# Interface mutations in a minibinder against a PaaI family thioesterase

## The starting design

The starting design was a helical minibinder of 86 residues, modelled against a PaaI family thioesterase from Bacteroidota. All structures and outcomes described here were computed, and none was measured in a laboratory.

Target sequence: MIKKILNPYRKIENYSCFGCSPTNPIGLRLNFLEKGDEIICEWEPSNLYEGWINILHGGIQATLIDEIASWAVFVKIGLAGVTRDISVKYRKPVYVSDGKVTCKAKVLGIQRNLANIAVELYSKDVLCAEGKVVYFLFSLDESQEKFKYPGVEAFYEK

Starting design: GAARVERRFRRLLRDLREAARHSSTFTPRQLRDFRREARRIARAARGSPELRRVFRKALEAARENNLLGFAYQMREARRIFQEENQ

Here is the predicted structure of the unmutated complex.
Amino acid sequence: MIKKILNPYRKIENYSCFGCSPTNPIGLRLNFLEKGDEIICEWEPSNLYEGWINILHGGIQATLIDEIASWAVFVKIGLAGVTRDISVKYRKPVYVSDGKVTCKAKVLGIQRNLANIAVELYSKDVLCAEGKVVYFLFSLDESQEKFKYPGVEAFYEK
Amino acid sequence: GAARVERRFRRLLRDLREAARHSSTFTPRQLRDFRREARRIARAARGSPELRRVFRKALEAARENNLLGFAYQMREARRIFQEENQ
């Protein structure tokens, strides 16, 4: 079953996250779904995000990977955190003209306060890039106080 | 029944959120109580191999004094239980 993940941060004045704010004019404006143990993001690139002509910039791919990993932390772990480490393997070019890009993230595990997250990035159903993201987790109190984390329930419809 | 198991999950996850509010490890009382409740839920749920595997991972996390890992696995267990019992 696929569930829509809501963005409770849109209620915060001047919220401008490059990855997920719906009102950042140069941002990616990402939305997320949950299916089983996966977080899923589908995103339509434009030529504004090219590296070489018709090739999606590797840094934008890394941004997609980092952002979906943070959303896996938000909804699968229920805390906020910061990226400690990101590693990306680029296996095939992603062509902007091929349209929609799909990312899928899974939590691999948690050791102490570090979460390990695997991300796959697809174009036309072909695996084009893979990410491993290590997230430093804050306590729930720190998540709420420092990052305005609203609790995991805020990410789902009632 | 399934409703009773769901209520136990809800209660346990609430208590785990409170325990994790400013700690990533268990107190001795928490470890005893949370493991006992997780085992009760696992027996009552009877679930699929997938659900049983997640309960095992939760208990492994508890042995490692890994409160956040335990809470994550118990949240996943509840999700699987709900999907299997809808």

On binder helix 1, Arg17 formed a salt bridge with target Glu153, while Arg21 engaged target Ser139, Leu140, Asp141 and Gln144. Binder Asn66, in a loop, hydrogen-bonded to the backbone of target Ile110. Along binder helix 4, Leu68 rested against target Leu79, Tyr72 against target Lys76, Val107 and Ile110, and Arg75 against target Val152. Binder Glu76 paired with target Lys76, and binder Arg79 hydrogen-bonded to the backbone of target Gly36.

## Helices 1 and 4 and their neighbouring loops

The first mutant, R17L/S24K/L68D/E76D, ranked far lower than the starting design and could not be placed reliably on the target. L68D put a charge where leucine had met target Leu79, and E76D shortened the side chain reaching target Lys76. Either could have been costly, although neither was isolated.

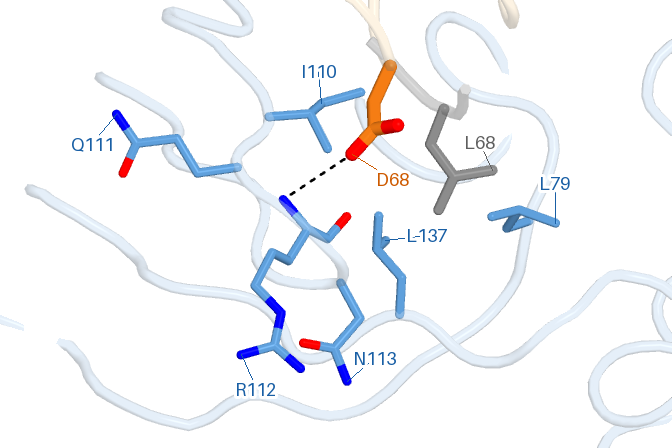
L68D near target Leu79, Ile110 and Arg112, with the old side chain gray, the new one orange and target residues blue. In every panel, a dashed line is a polar contact in that particular model; the text follows the consensus of the predictions, so the two can differ.

R17L alone ranked about level with the starting design and was not kept. The binder lost its salt bridge to target Glu153 but gained a nonpolar contact with target Leu140, apparently an even exchange. By itself, this mutation therefore did not account for the preceding loss.

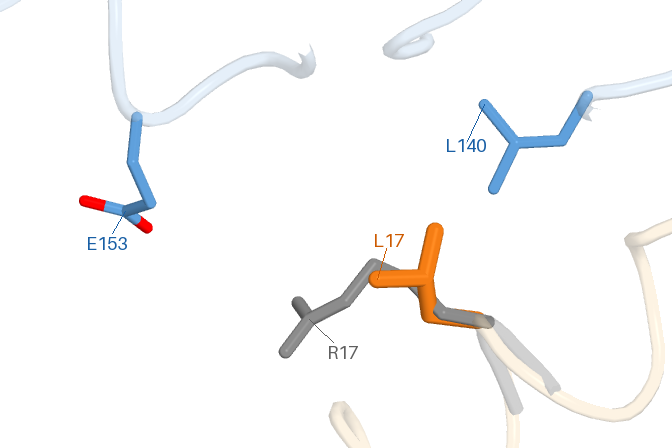
R17L beside target Leu140 and Glu153.

With E64Q/L68F/R75Q/E83L, the modelled interaction got much weaker, and the binder's position became uncertain. Phenylalanine may have been too bulky beside target Leu79, and glutamine may not have reproduced the contact of binder Arg75 with target Val152. The two replaced glutamates had only grazed the target.

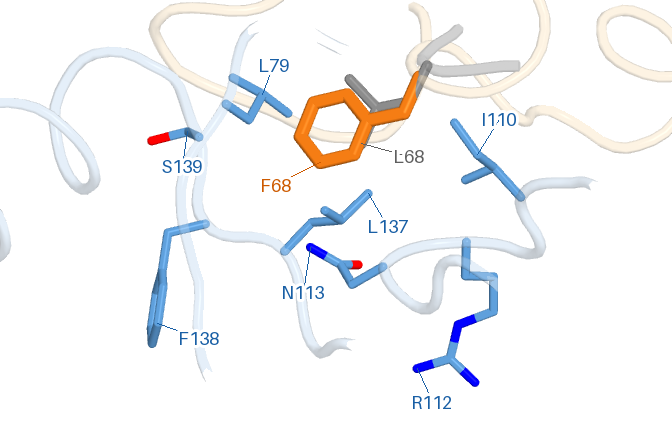
L68F among target residues including Leu79, Ile110 and Leu137.

H22R/N66Q/Y72T/R79N also came out far behind in the prediction, with no dependable placement. Threonine probably could not cover target Lys76, Val107 and Ile110 as the ring of binder Tyr72 had. N66Q and R79N also altered the reach of side chains that had hydrogen-bonded to the target backbone.

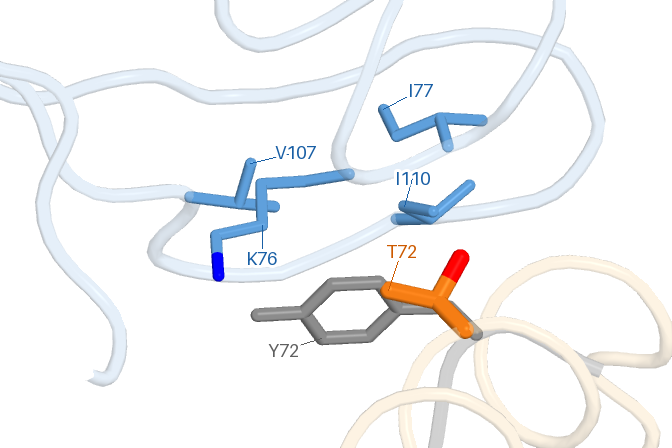
Y72T facing target Lys76, Ile77, Val107 and Ile110.

## Helix 4 from target Ile110 to Gly36

The single mutant G69Q ranked higher than the starting design and became the best design so far. Binder Gly69 had made only marginal contact with target Ile110, whereas glutamine hydrogen-bonded to its backbone, and binder Leu68 now lay against that isoleucine too. The amide evidently supplied a polar partner at a distance glycine could not span.

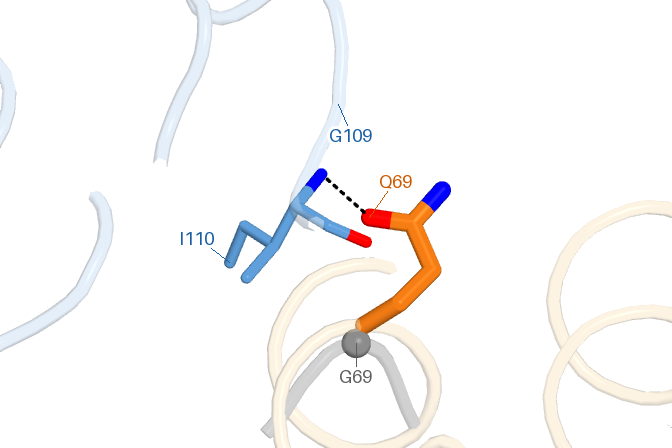
G69Q next to target Gly109 and Ile110.

On that background, R17Q/Y72F/E76F/R79L was expected to be a much weaker binder, and no reliable complex emerged. The mutations removed the hydroxyl of binder Tyr72 and the charge that paired with target Lys76. They also replaced binder Arg17, by then against target Leu140, and binder Arg79, against target Gly36 and Asp37. Any relief of repulsion between binder Arg79 and target Lys76 was apparently outweighed.

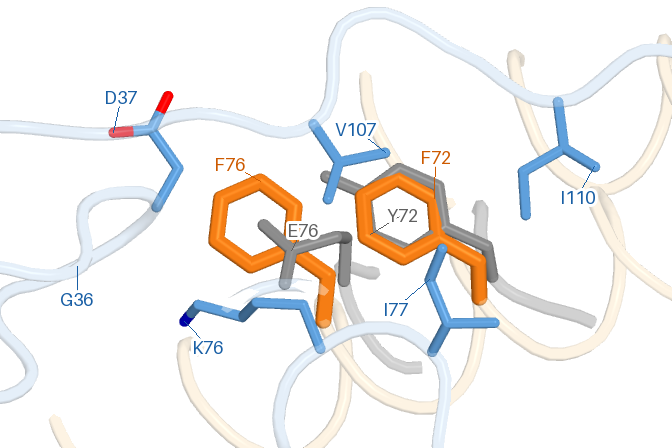
Y72F and E76F with target Asp37, Lys76, Val107 and Ile110.

E83K ranked lower than the best design so far. Binder Glu83 had only brushed target Gly36, the lysine found no lasting partner, and binder Arg75 gained a hydrogen bond to the backbone of target Ile77. These contacts did not explain the decline, although added positive charge near an arginine-rich stretch of the binder might have contributed.

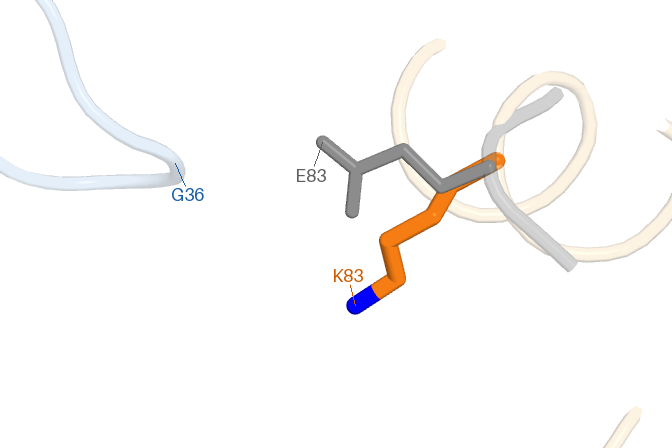
E83K near target Gly36.

## Contacts around target Leu140, Arg112 and Lys76

A20D/R21A/R75S/R79G came out far behind the G69Q design, and its placement was unresolved. Alanine could not preserve the salt bridge from binder Arg21 to target Asp141 or its hydrogen bond to target Gln144. A20D also introduced a charge near the nonpolar target Leu140, and R79G may have loosened helix 4.

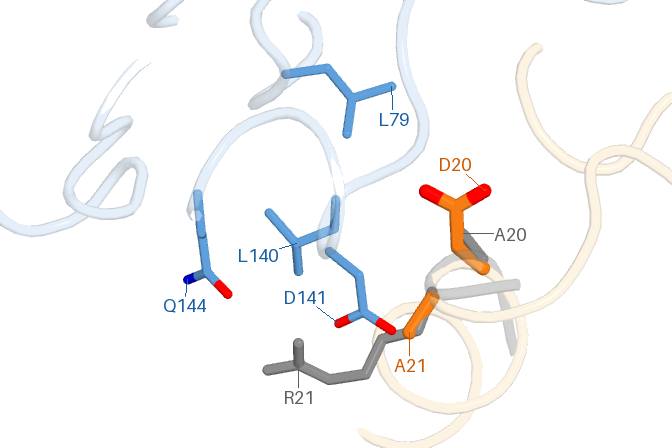
R21A and A20D, laid onto the earlier design's pose, with target Leu140, Asp141 and Gln144.

R17E/A20Q/L68N/Q86A came out far ahead in the prediction, and all four mutations were carried forward with G69Q. Binder Ala20 had only skimmed target Leu140, but Gln20 formed a hydrogen bond with it, backbone to backbone. Binder Asn68 exchanged leucine's nonpolar contacts with target Leu79 and Ile110 for a hydrogen bond to the backbone of target Arg112, against which binder Ser24 also settled. Binder Glu17 made only faint contacts, and position 86 stayed out of the interface.

The new hydrogen bonds plausibly drove the gain, though no single mutation could be credited. A small, neutral amide at binder position 68 can donate a hydrogen bond, unlike the aspartate and phenylalanine side chains tried earlier.

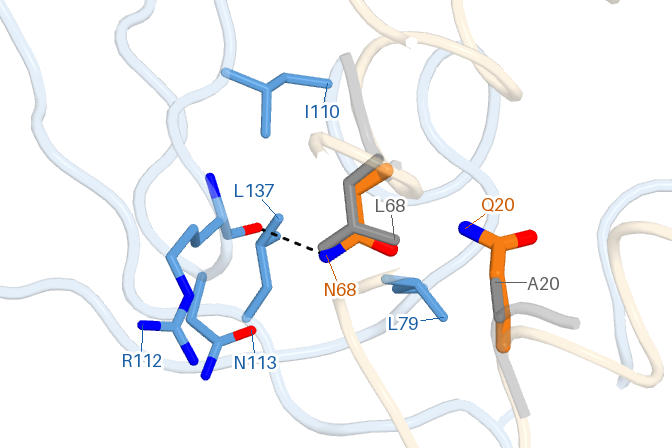
L68N and A20Q with target Leu79, Ile110, Arg112 and Asn113.

Adding Y72F/E76I/E83L to this new best design so far made the modelled interaction much weaker and left the binding geometry uncertain. Isoleucine could not retain the salt bridge from binder Glu76 to target Lys76. That loss was a plausible cause, but it could not be separated from removal of the tyrosine hydroxyl or of the charge on binder Glu83.

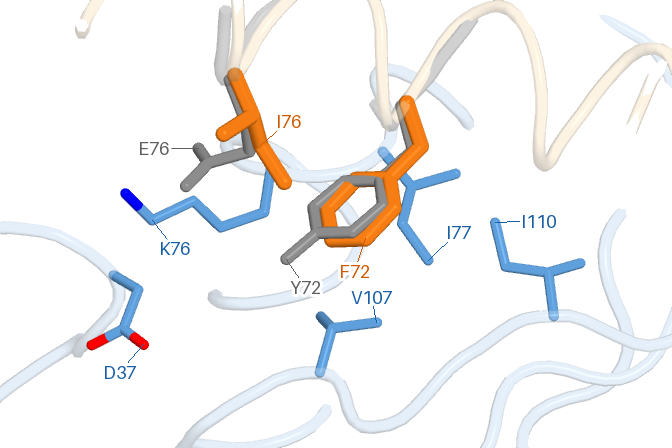
Y72F and E76I beside target Asp37, Lys76, Val107 and Ile110.

Q20Y/R21K/E64T/Q69R ranked far lower, without a trustworthy placement. Lysine kept the charge of binder Arg21 but lacked its branched guanidinium group, which may have been needed around target Asp141 and Gln144. Larger side chains also replaced both binder glutamines, at the positions bonded to the backbones of target Leu140 and Ile110.

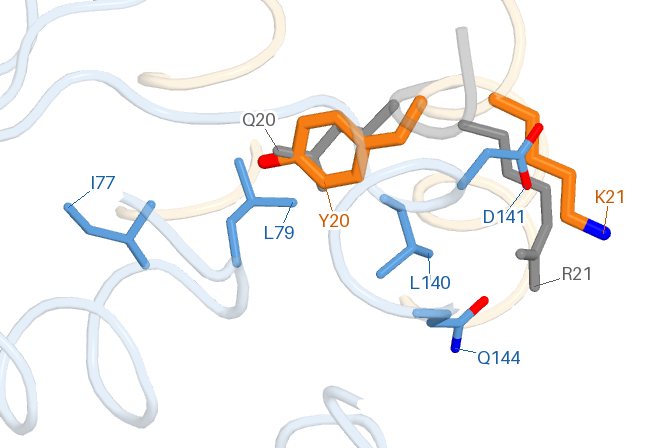
R21K and Q20Y near target Leu79, Leu140, Asp141 and Gln144.

The mutant S24N/Y72F/E76L was expected to be a far weaker binder, although its contacts could still be read. Binder Phe72 retained the tyrosine's contacts with target Lys76, Val107 and Ile110. Binder Leu76, however, lay against target Asp37 with no salt bridge to target Lys76, and binder Asn24 met target Arg112 only lightly. Binder Arg79 left target Gly36 for a salt bridge with target Glu34, close to the like charge of target Lys3. This pattern suggested that disrupted polar contacts mattered more than the change of ring.

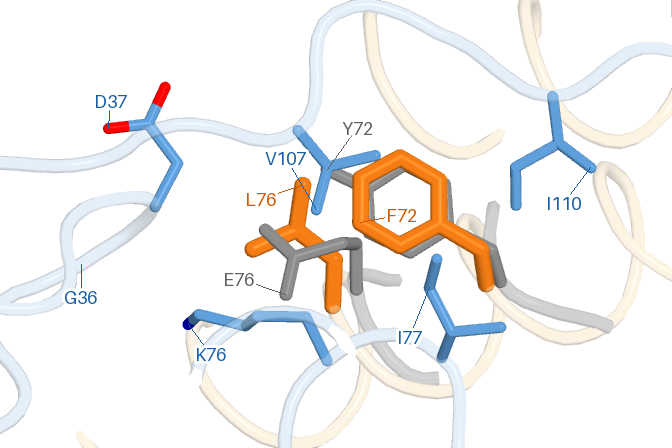
Y72F and E76L with target Gly36, Asp37, Lys76 and Ile110.

Q20Y/R21L/S24K/Q69Y fell far behind in the prediction and yielded no credible arrangement. Leucine removed the salt bridge from binder Arg21 to target Asp141, and S24K put a positive charge where serine had adjoined target Arg112. The two tyrosines may also have crowded sites where the binder approached the target backbone.

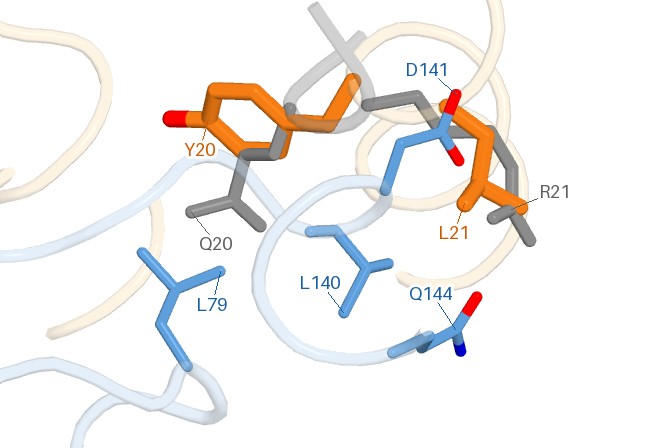
R21L and Q20Y, overlaid on the earlier design's pose, with target Leu140, Asp141 and Gln144.

For Q20T/Q69I/E76H, the modelled interaction was again much weaker, and the binder's location was unclear. Isoleucine lacked the amide through which binder Gln69 bonded to target Ile110, and histidine offered no negative charge to target Lys76. Threonine, which favors helices less than glutamine does, may also have disturbed binder position 20.

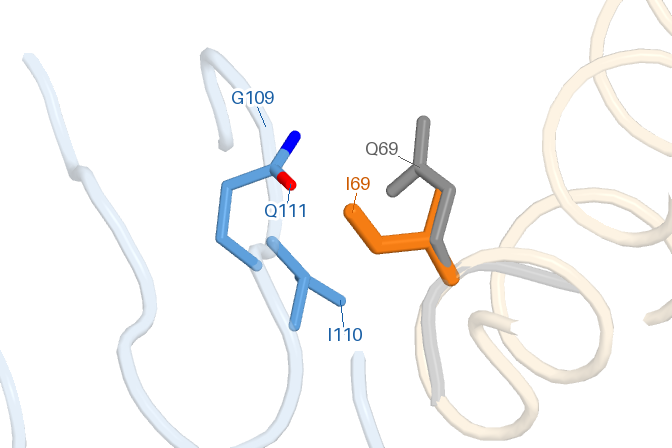
Q69I, laid onto the earlier design's pose, with target Gly109, Ile110 and Gln111.

## Helix 1 and the margins of the interface

L12F/H22T/M74I ranked higher and was carried forward as the best design so far. Binder positions 12 and 74 had no persistent contact with the target before or after mutation. Binder His22 had hydrogen-bonded to target Asp141, whereas Thr22 only grazed target Ser139 and Asp141. The contacts thus did not explain the gain; improved packing within the binder was one possibility.

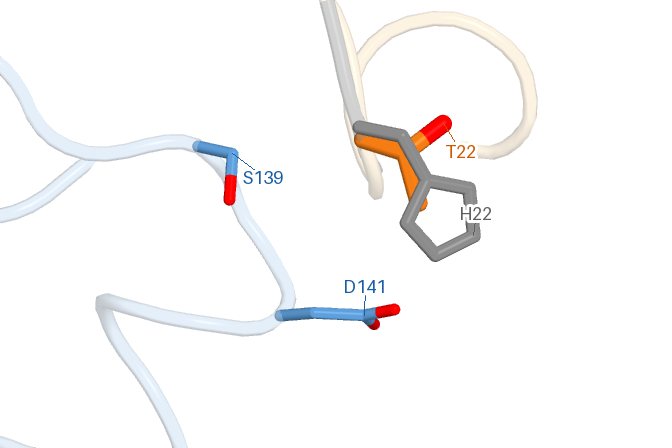
H22T beside target Ser139 and Asp141.

E17M left the ranking essentially unchanged and was not retained. Like glutamate, methionine made only glancing contact with target Leu140 and Val152. Together with R17L, this suggested that binder position 17 tolerated both charged and nonpolar side chains.

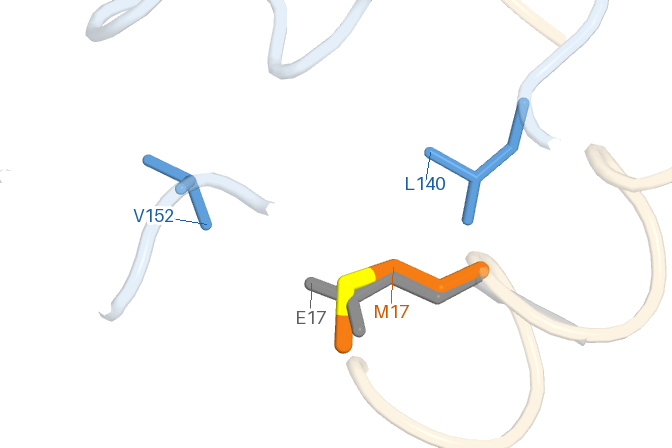
E17M near target Leu140 and Val152.

Q20Y/S24T/N66T/E83N ranked far below the best design so far and could not be positioned with confidence. The mutations affected binder residues that had hydrogen-bonded to the target: Gln20 to Leu140, Ser24 to Asn113 and Asn66 to Ile110. Every mutant containing Q20Y ranked far lower, consistent with crowding, but that mutation was never tested alone.

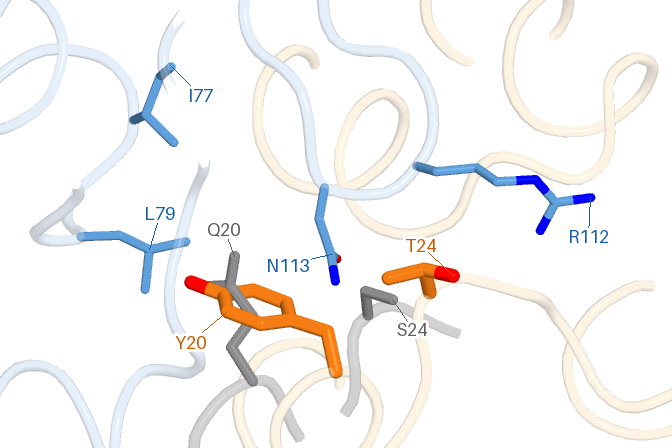
Q20Y and S24T with target Ile77, Leu79, Arg112 and Asn113.

## The final interface

The best design overall carried L12F, R17E, A20Q, H22T, L68N, G69Q, M74I and Q86A, and was expected to be a much stronger binder than the starting design. Its confidently predicted interface also included a salt bridge between binder Arg78 and target Glu153.

Final design: GAARVERRFRRFLRDLEEAQRTSSTFTPRQLRDFRREARRIARAARGSPELRRVFRKALEAARENNLNQFAYQIREARRIFQEENA

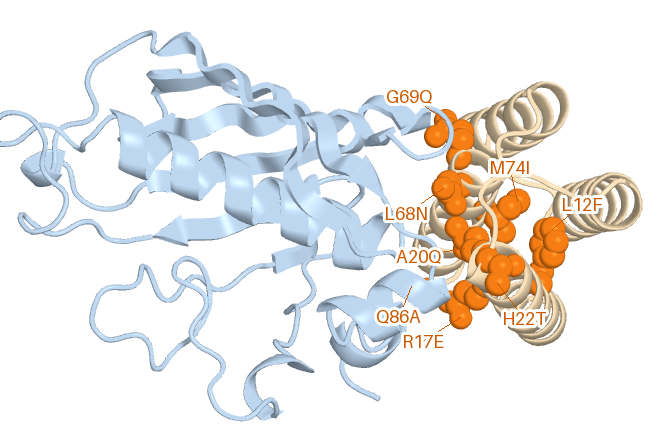
The final complex, with the target pale blue, the binder pale orange and side chains that differ from the start as orange spheres.

The predictions favored a binder that offered neutral amides to the target backbone: Asn66 and Gln69 for target Ile110, and Asn68 for target Arg112. Of these, only Gln69 was supported by a single mutation. Further along binder helix 4, they favored an aromatic ring at position 72, best supported as tyrosine, with Glu76 opposite target Lys76 and Arg79 at target Gly36. On binder helix 1, Gln20 and Arg21 held the target segment from Ser139 to Asp141, while the small binder Ser24 reached target Asn113. Binder position 17 was permissive.

The predictions disfavored lysine at binder position 83. They also disfavored mutants that replaced binder Arg21, Glu76 or Arg79, or put aromatic side chains at binder positions 20, 68 or 69, although these changes were only seen in combination with others.